# Tuning an antibody Fv against Topoisomerase I damage affected protein 2

Target, from Komagataella: MKIEETKQINIESLPLEKDLLVEKIKSAVEDPELELGPELVKKLISEILGELTSKSSLHKFFVNVVRIQGVEGDNLNICNTSGGHWDQHKDGLLNFKVEVEGGILMVSIVWLRSQ

Starting Fv: VH: QVQLVQSGAEVKKPGSSVKVSCKASGGSRRSSSFGWVRQAPGQGLEWVGSVFPSLGIVNYARKFQGRVTITADKSSNIAYMELTSLRFEDTAVYYCARVRRVKITFPPSSTSYQFNVWGQGTTVTVSS VL: QSALTQPPSASGSPGQSVTISCTGTYNDIEGSNQISWYQQHAGKVPKLMIFEVKIRRSGVPDRFSGSKSGNTASLTVSGLQAEDEADYYCSSYNPGLFRWVFGGGTKLTVL

In silico complex, binder last:
């Protein structure tokens, strides 16, 4: 299985350090009561948005998660490509691939400076 | 909610063997990785060994090499630890724990490994 | 004998901060980000608190924090509460060798 994603656009304008975001993602998915599934994804989105909105009131944020699990097949390729029409100096996009046993989460974060 | 359920307490004589089981339940049907950690009475935690079924890897602490065998059934999410040539000092609670691997892939990649869920423990008593 | 050295005990009064050290080799501590902390109340099973040096497991209060400097990892418990009285173990994982080592444990007493 081959999974590809657009990695980042204008990362310097993200109102949160990438390392802190990575830390938040790892903490959120390390939950003893939730296995990989819809509820874990909802929690992950909520915690990412909570952290982002705590750092900036000047942005709108969009978080998308594609959950891939229970898939078998040697010829399956999955690609996630994202784009936007926005302010190239203020707005941006970051993609993560989060691998856990039993599945993959493709996380996309978009920030738009609302001014 | 993921739970690890271990087999019951065992009383064994020196020189014999014990085999402890550990079943992951209450979660997905995915293959799990397991570690075995023991705790002698009044003592700290001591790693015995681990199995990573999806990687085909088993590793043991040097202290137990040659006496311990750890196996796992990928399809049933059951792990086993067998310890042979038992000694009085092998008296301990034997825990299984699930190894959680989380990898975030983008430059640079960041991976973590931790024992995130522990079984209730299996008391093994070695006495004559 | 543990590969990681912890003080056998630590204590503090409610509301104070206590730091528990975990000292090892370069390969086990300074050169590794795979450092975890486990809490074990008397008669209970161990519980993961911190992984990857400083990342809290979901549900762990932010008064628990982890850090590393040189060959020493540290667990700090601020705003100490009665329920924090437990044994605390550090561990290190070497992914190249697929090997864990544990510290000897620290009994934290709340005065």
């Amino acid at each position: 299985m081959k999974i590809e994603e657009t990695k980042q656009i204008n990362i310097e304008s993200l109102p949160l350090e990438k390392d802190l975001l990575v830390e938040k993602i790892k903490s959120a998915v390390e939950d003893p009561e939730l296995e990989l599934g819809p509820e874990l994804v909802k929690k992950l989105i909520s915690e990412i948005l909570g952290e982002l909105t705590s750092k900036s009131s000047l942005h709108k944020f969009f978080v998308n998660v594609v959950r891939i699990q229970g898939v078998e097949g040697d010829n399956l390729n999955i690609c996630n490509t994202s784009g936007g029409h926005w302010d190239q100096h203020k707005d941006g996009l970051l993609n993560f691939k989060v691998e856990v046993e039993g599945g993959i989460l493709m996380v996309s974060i978009v920030w738009l400076r609302s001014q | 909610q993921v739970q690890l359920v271990q087999s019951g307490a065992e009383v064994k004589k020196p020189g014999s063997s014990v085999k402890v089981s550990c079943k992951a339940s209450g979660g997905s049907r995915r293959s799990s990785s397991f570690g075995w950690v023991r705790q002698a009475p009044g003592q700290g935690l001591e790693w015995v060994g681990s199995v990573f079924p999806s990687l085909g890897i088993v590793n043991y602490a040097r202290k137990f090499q040659g006496r311990v065998t750890i196996t796992a059934d990928k399809s049933s999410n059951i792990a086993y630890m067998e310890l042979t040539s038992l000694r009085f000092e092998d008296t301990a609670v034997y825990y299984c724990a699930r190894v959680r691997r989380v990898k975030i892939t983008f430059p640079p990649s960041s991976t973590s490994y931790q024992f995130n869920v522990w079984g209730q423990g299996t008391t093994v008593t070695v006495s004559s | 004998q543990s590969a990681l050295t912890q003080p056998p005990s630590a204590s503090g009064s409610p509301g104070q901060s206590v730091t528990i050290s975990c000292t090892g080799t370069y390969n086990d501590i300074e050169g590794s980000n795979q450092i975890s902390w486990y809490q074990q109340h008397a008669g209970k099973v161990p519980k993961l608190m911190i992984f990857e040096v400083k990342i809290r497991r979901s549900g762990v209060p932010d008064r628990f924090s982890g850090s590393k400097s040189g060959n020493t990892a540290s667990l700090t418990v601020s705003g100490l509460q009665a329920e924090d009285e437990a044994d605390y173990y550090c561990s290190s994982y070497n992914p190249g060798l697929f090997r864990w080592v544990f510290g000897g444990g620290t009994k934290l007493t709340v005065l």

The site spans a target helix (Lys18 to Val29), the acidic loop after it (Glu30 to Glu35) and a strand around Phe96 to Val100. CDR-H3 runs along the strand and against the helix, while CDR-L2 meets the helix and loop. Antibody residues carry H: or L: and are numbered sequentially along each chain; target residues have no prefix.

All structures and binding outcomes here are computed, not measured. Each variant is built on and compared with the reference, the best design so far.

## Serine in place of H:Gly27

This variant is predicted to bind about as well as the reference. Glycine and serine alike only graze Glu35 from CDR-H1, so the added hydroxyl appears to offer little.

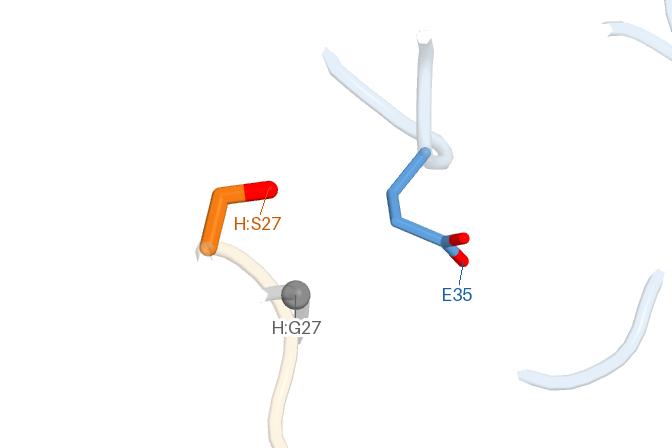
Serine in place of H:Gly27 near Glu35, with old side chains gray, new ones orange and target residues blue. Each close-up shows one of several predicted models, with close polar atoms joined by dashes; only those that persist from model to model count as bonds in the text.

## Threonine in place of L:Arg56, asparagine in place of L:Arg57

The variant is expected to associate less readily. Threonine keeps the backbone hydrogen bond to Ser27, but asparagine only brushes Ser27 and Glu30, where L:Arg57 lay against Glu30 and Pro32. Losing positive charge beside an acidic loop may be the cost, though neither change is isolated.

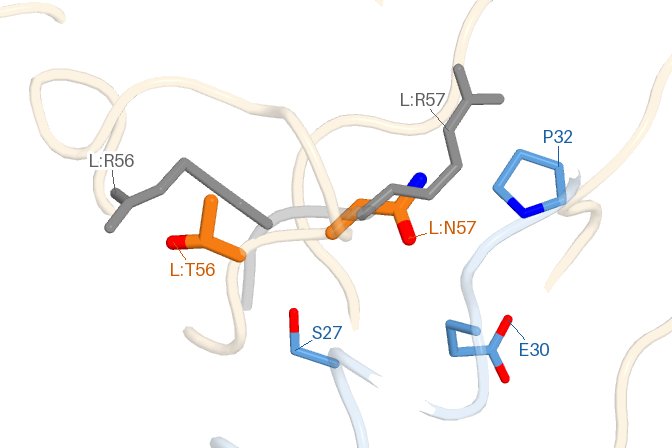
L:Thr56 and L:Asn57 with Ser27, Glu30 and Pro32.

## Glycine in place of H:Ser33 and L:Ser58

With both glycines present, the predicted hold stays much the same. H:Ser33 hardly reached Glu101 anyway. L:Ser58 bonded to Lys43 and the Glu30 backbone and touched Asp31; glycine bonds to the Ser27 backbone instead, which may compensate.

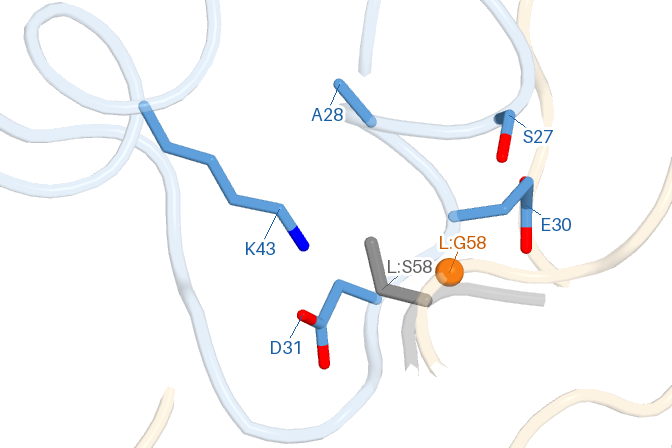
Glycine in place of L:Ser58, with Ser27, Glu30, Asp31 and Lys43.

## Glycine in place of H:Lys103, asparagine in place of H:Pro107

The modelled complex is likely far looser, and no reliable arrangement emerges. Both original residues made backbone hydrogen bonds, H:Lys103 to Glu99 and H:Pro107 to Lys18. Adding glycine and removing proline could leave CDR-H3 too flexible to present them.

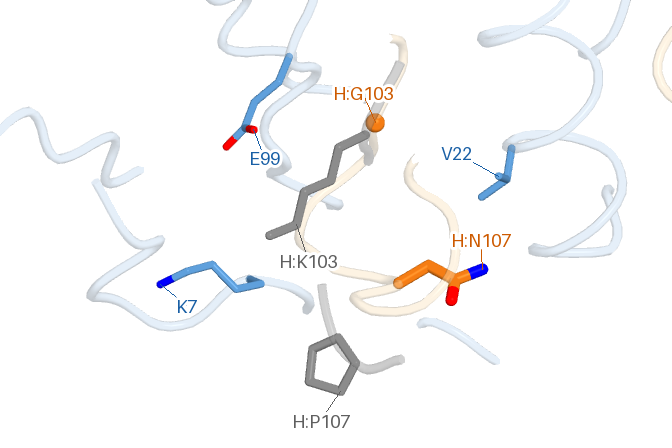
H:Gly103 and H:Asn107 with Lys7, Val22 and Glu99.

## Tyrosine in place of L:Phe51

Relative to the reference, tyrosine greatly weakens the predicted association and leaves the binding position uncertain. The framework phenylalanine rests against Lys26 and Glu30, where there may be no room for an extra hydroxyl.

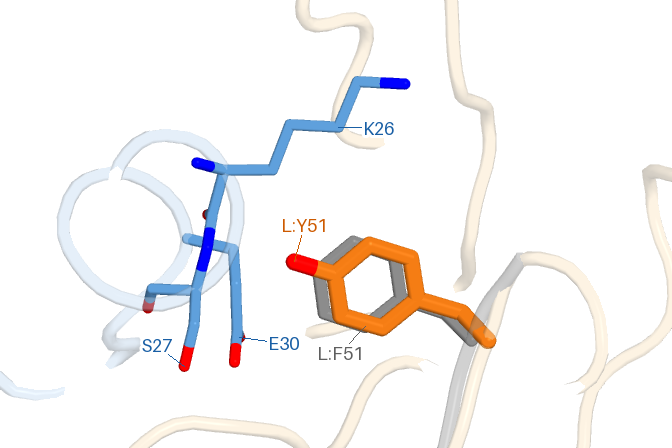
Tyrosine in place of L:Phe51, with Lys26, Ser27 and Glu30.

## Lysine in place of H:Arg100

Here predicted binding is about the same. Lysine keeps the hydrogen bond to the Val29 backbone but loses the Glu30 contact and Glu35 salt bridge. H:Arg98 also lets go of Glu35, suggesting that these bridges contribute little.

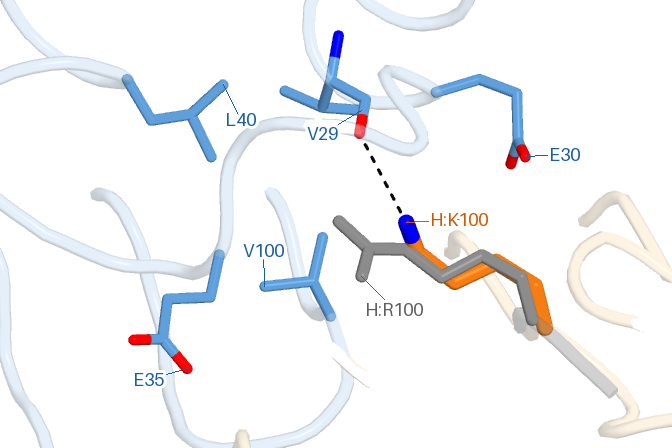
Lysine in place of H:Arg100, with Val29, Glu30 and Glu35.

## Asparagine in place of H:Ser110, tyrosine in place of H:Asn116

This variant is expected to associate far less readily and has no dependable placement. H:Ser110 hydrogen-bonded to Lys26, and H:Asn116 to Glu30. Larger side chains may crowd these sites, but either change could be responsible.

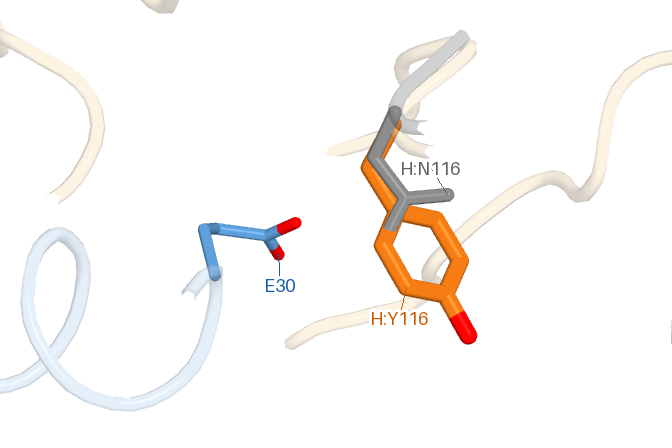
Tyrosine in place of H:Asn116, with Glu30.

## Tyrosine in place of H:Ser33, serine in place of H:Val102

With this pair, the predicted hold loosens. Tyrosine gains contact with Glu101, but serine only skims Val29 and Val100, which H:Val102 sat firmly against. A small polar group in that hydrophobic patch is the plausible cause.

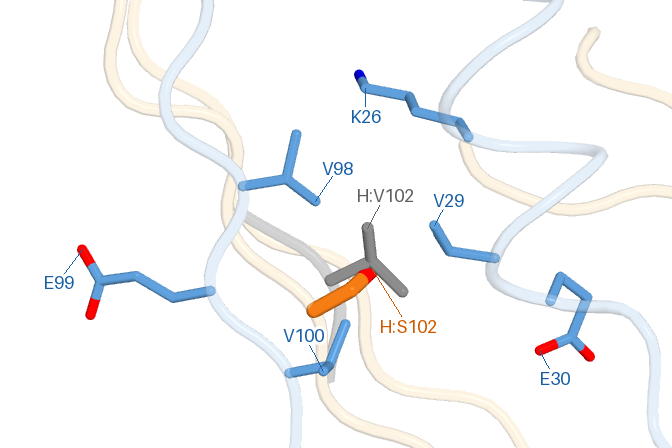
Serine in place of H:Val102, with Val29, Glu99 and Val100.

## Arginine in place of H:Ile104, alanine in place of H:Ser112

The predicted complex is much looser, with no trustworthy fit. H:Ile104 nestled between helix and strand, among Val22, Ile25, Lys26 and Val98, whereas H:Ser112 only grazed Lys26. Burying a charge in that greasy groove seems the likelier problem.

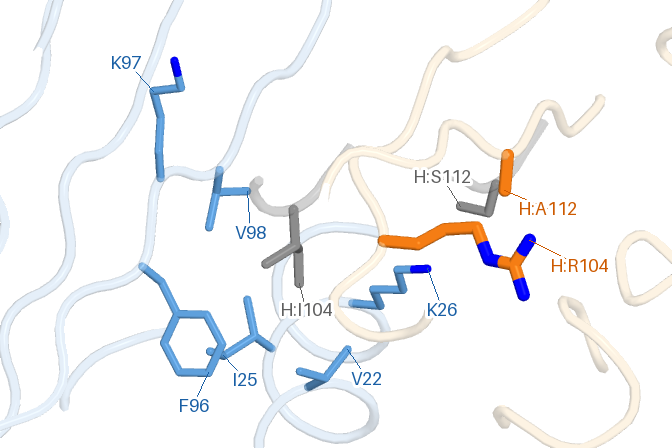
H:Arg104 and H:Ala112 laid onto the reference pose, with Val22, Ile25, Lys26 and Val98.

## Phenylalanine in place of H:Ser32, methionine in place of H:Ser33

These changes leave the predicted association essentially unaltered. Phenylalanine, like serine, scarcely reaches Glu101. Methionine now rests against Glu101 and bonds to it through its backbone, and H:Arg98 adds a salt bridge there. Extra contacts at this edge evidently need not help.

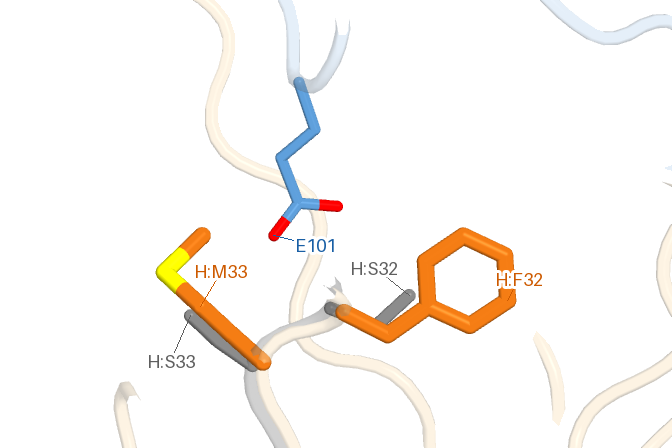
H:Phe32 and H:Met33 with Glu101.

## Glutamate in place of L:Arg57

The glutamate variant is predicted to bind far worse, and its position cannot be established. Arginine lay against Glu30 and Pro32, so the change reverses a charge beside the acidic loop. Repulsion is a reasonable explanation, consistent with the milder decline in the variant carrying neutral asparagine.

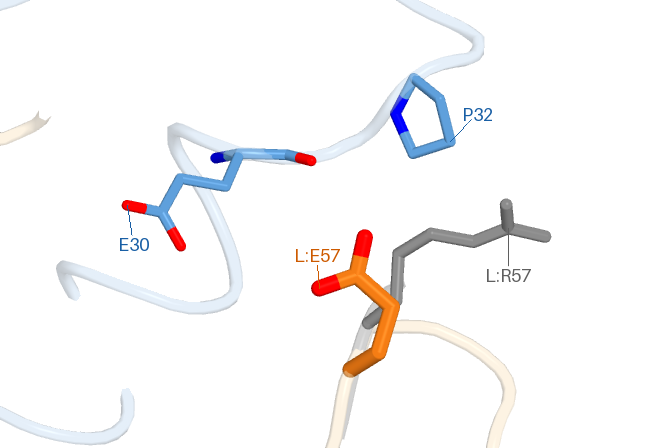
Glutamate in place of L:Arg57, with Glu30 and Pro32.

## Leucine in place of H:Arg30, methionine in place of H:Ile104

This variant is expected to associate about as readily as the reference. Leucine keeps the Gly102 contact and adds Val71. Methionine retains isoleucine's partners and reaches Phe96, suggesting that the groove accepts different hydrophobic shapes.

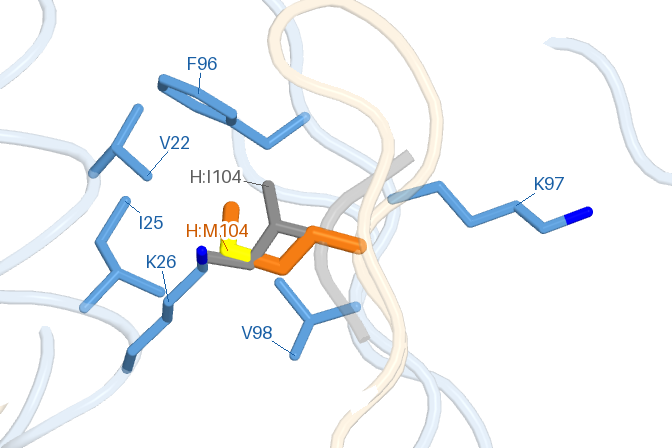
Methionine in place of H:Ile104, with Val22, Ile25, Phe96 and Val98.

## Valine in place of H:Arg30, histidine in place of H:Val99

Once these are present, the modelled hold loosens. The Gly102 contact and a faint one with Glu101 disappear, and neither new residue steadily engages the target. H:Asn116, L:Leu48 and L:Ser58 also lose contacts with Glu30, hinting at a wider shift that cannot be assigned to either change.

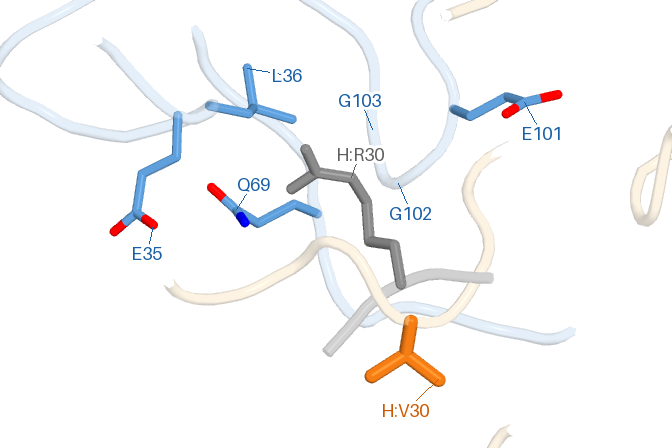
Valine in place of H:Arg30, with Glu35, Glu101 and Gly102.

## Tyrosine in place of H:Thr105

The modelled complex is likely about as tight as before. Tyrosine preserves the backbone pairing with Lys97 and the hydrogen bond to Glu99, and its ring also leans on Glu99. The backbone seems to matter more here than side-chain size.

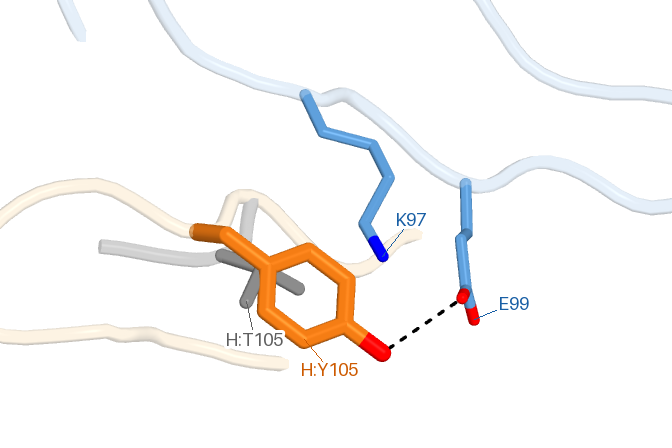
Tyrosine in place of H:Thr105, with Lys97 and Glu99.

## Isoleucine in place of H:Val102

Isoleucine strengthens the predicted association, and this variant becomes the reference. It keeps Val29 and Val100 and also reaches Glu30. Nearby, H:Arg100 and H:Arg101 engage Glu101, while H:Thr105 loses its bond to Glu99. The extra carbon probably fills the patch better, matching the decline seen in the variant with serine here.

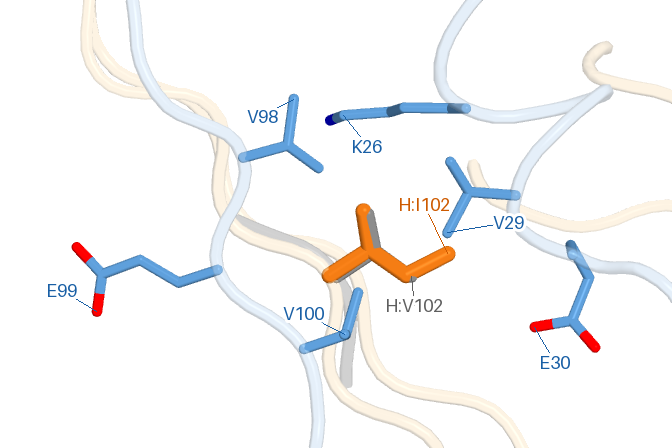
Isoleucine in place of H:Val102, with Val29, Glu30 and Val100.

## Valine in place of H:Ile104, leucine in place of H:Phe106

This variant is predicted to bind better and replaces the reference, carrying H:Ile102 forward. Valine keeps Val22, Lys26 and Val98 but gives up Ile25. Leucine keeps Phe96 and trades Lys18 and Val22 for Leu94. The smaller pair may seat more comfortably, though their separate effects are unknown.

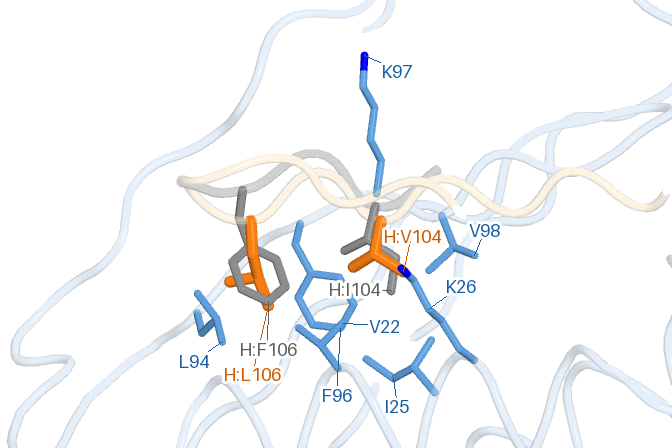
H:Val104 and H:Leu106 with Val22, Lys26, Leu94, Phe96 and Val98.

## Lysine in place of H:Ile57, leucine in place of H:Lys103

The variant is expected to associate more readily, and both changes are kept. Neither residue at H:57, in CDR-H2, makes lasting target contact. Leucine holds Glu99 by backbone bond and packing, as lysine did, and H:Thr105 gains a further bond to the Lys97 backbone. These contacts do not clearly explain the gain.

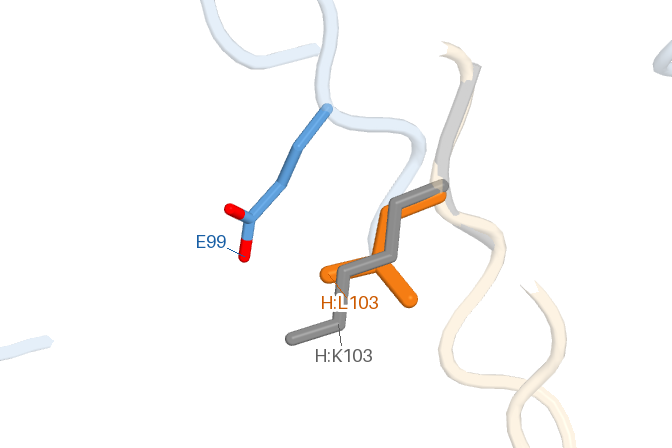
Leucine in place of H:Lys103, with Glu99.

## The resulting design

The best design overall combines H:Lys57, H:Ile102, H:Leu103, H:Val104 and H:Leu106. It is predicted to bind far better than the starting Fv, with a confidently modelled interface.

Its sequence: VH: QVQLVQSGAEVKKPGSSVKVSCKASGGSRRSSSFGWVRQAPGQGLEWVGSVFPSLGKVNYARKFQGRVTITADKSSNIAYMELTSLRFEDTAVYYCARVRRILVTLPPSSTSYQFNVWGQGTTVTVSS VL: QSALTQPPSASGSPGQSVTISCTGTYNDIEGSNQISWYQQHAGKVPKLMIFEVKIRRSGVPDRFSGSKSGNTASLTVSGLQAEDEADYYCSSYNPGLFRWVFGGGTKLTVL

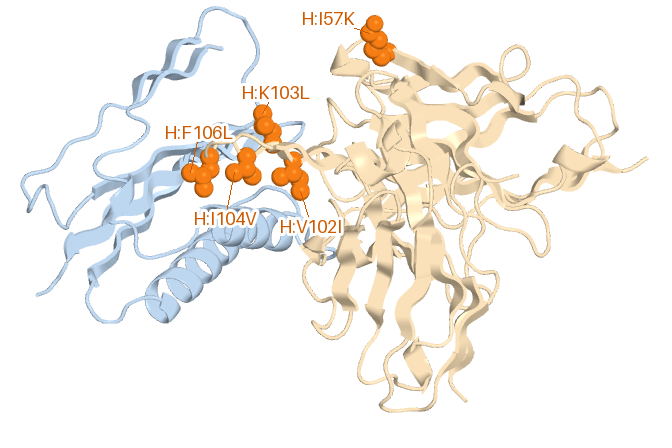
The whole complex, with the target pale blue, the Fv pale orange and the changed side chains as orange spheres.

## What the target wants

The predictions favor a CDR-H3 that pairs its backbone with the target strand, through H:103 and H:105, and turns aliphatic side chains toward the surface between strand and helix. Isoleucine suits H:102, against Val29 and Val100. Valine at H:104 and leucine at H:106 work together, and in the final model they cover Val22, Leu94, Phe96 and Val98. H:103 needs no positive charge despite adjoining Glu99.

Around Lys26 and Glu30, the predictions favor keeping L:Phe51, a positive L:Arg57, and the small hydrogen-bonding residues H:Ser110 and H:Asn116. Tyrosine at L:51 and glutamate at L:57 are each strongly disfavored. Paired changes also warn, less conclusively, against polar or charged residues at H:102 and H:104 and against making CDR-H3 more flexible. Extra contacts from CDR-H1 bring no predicted gain.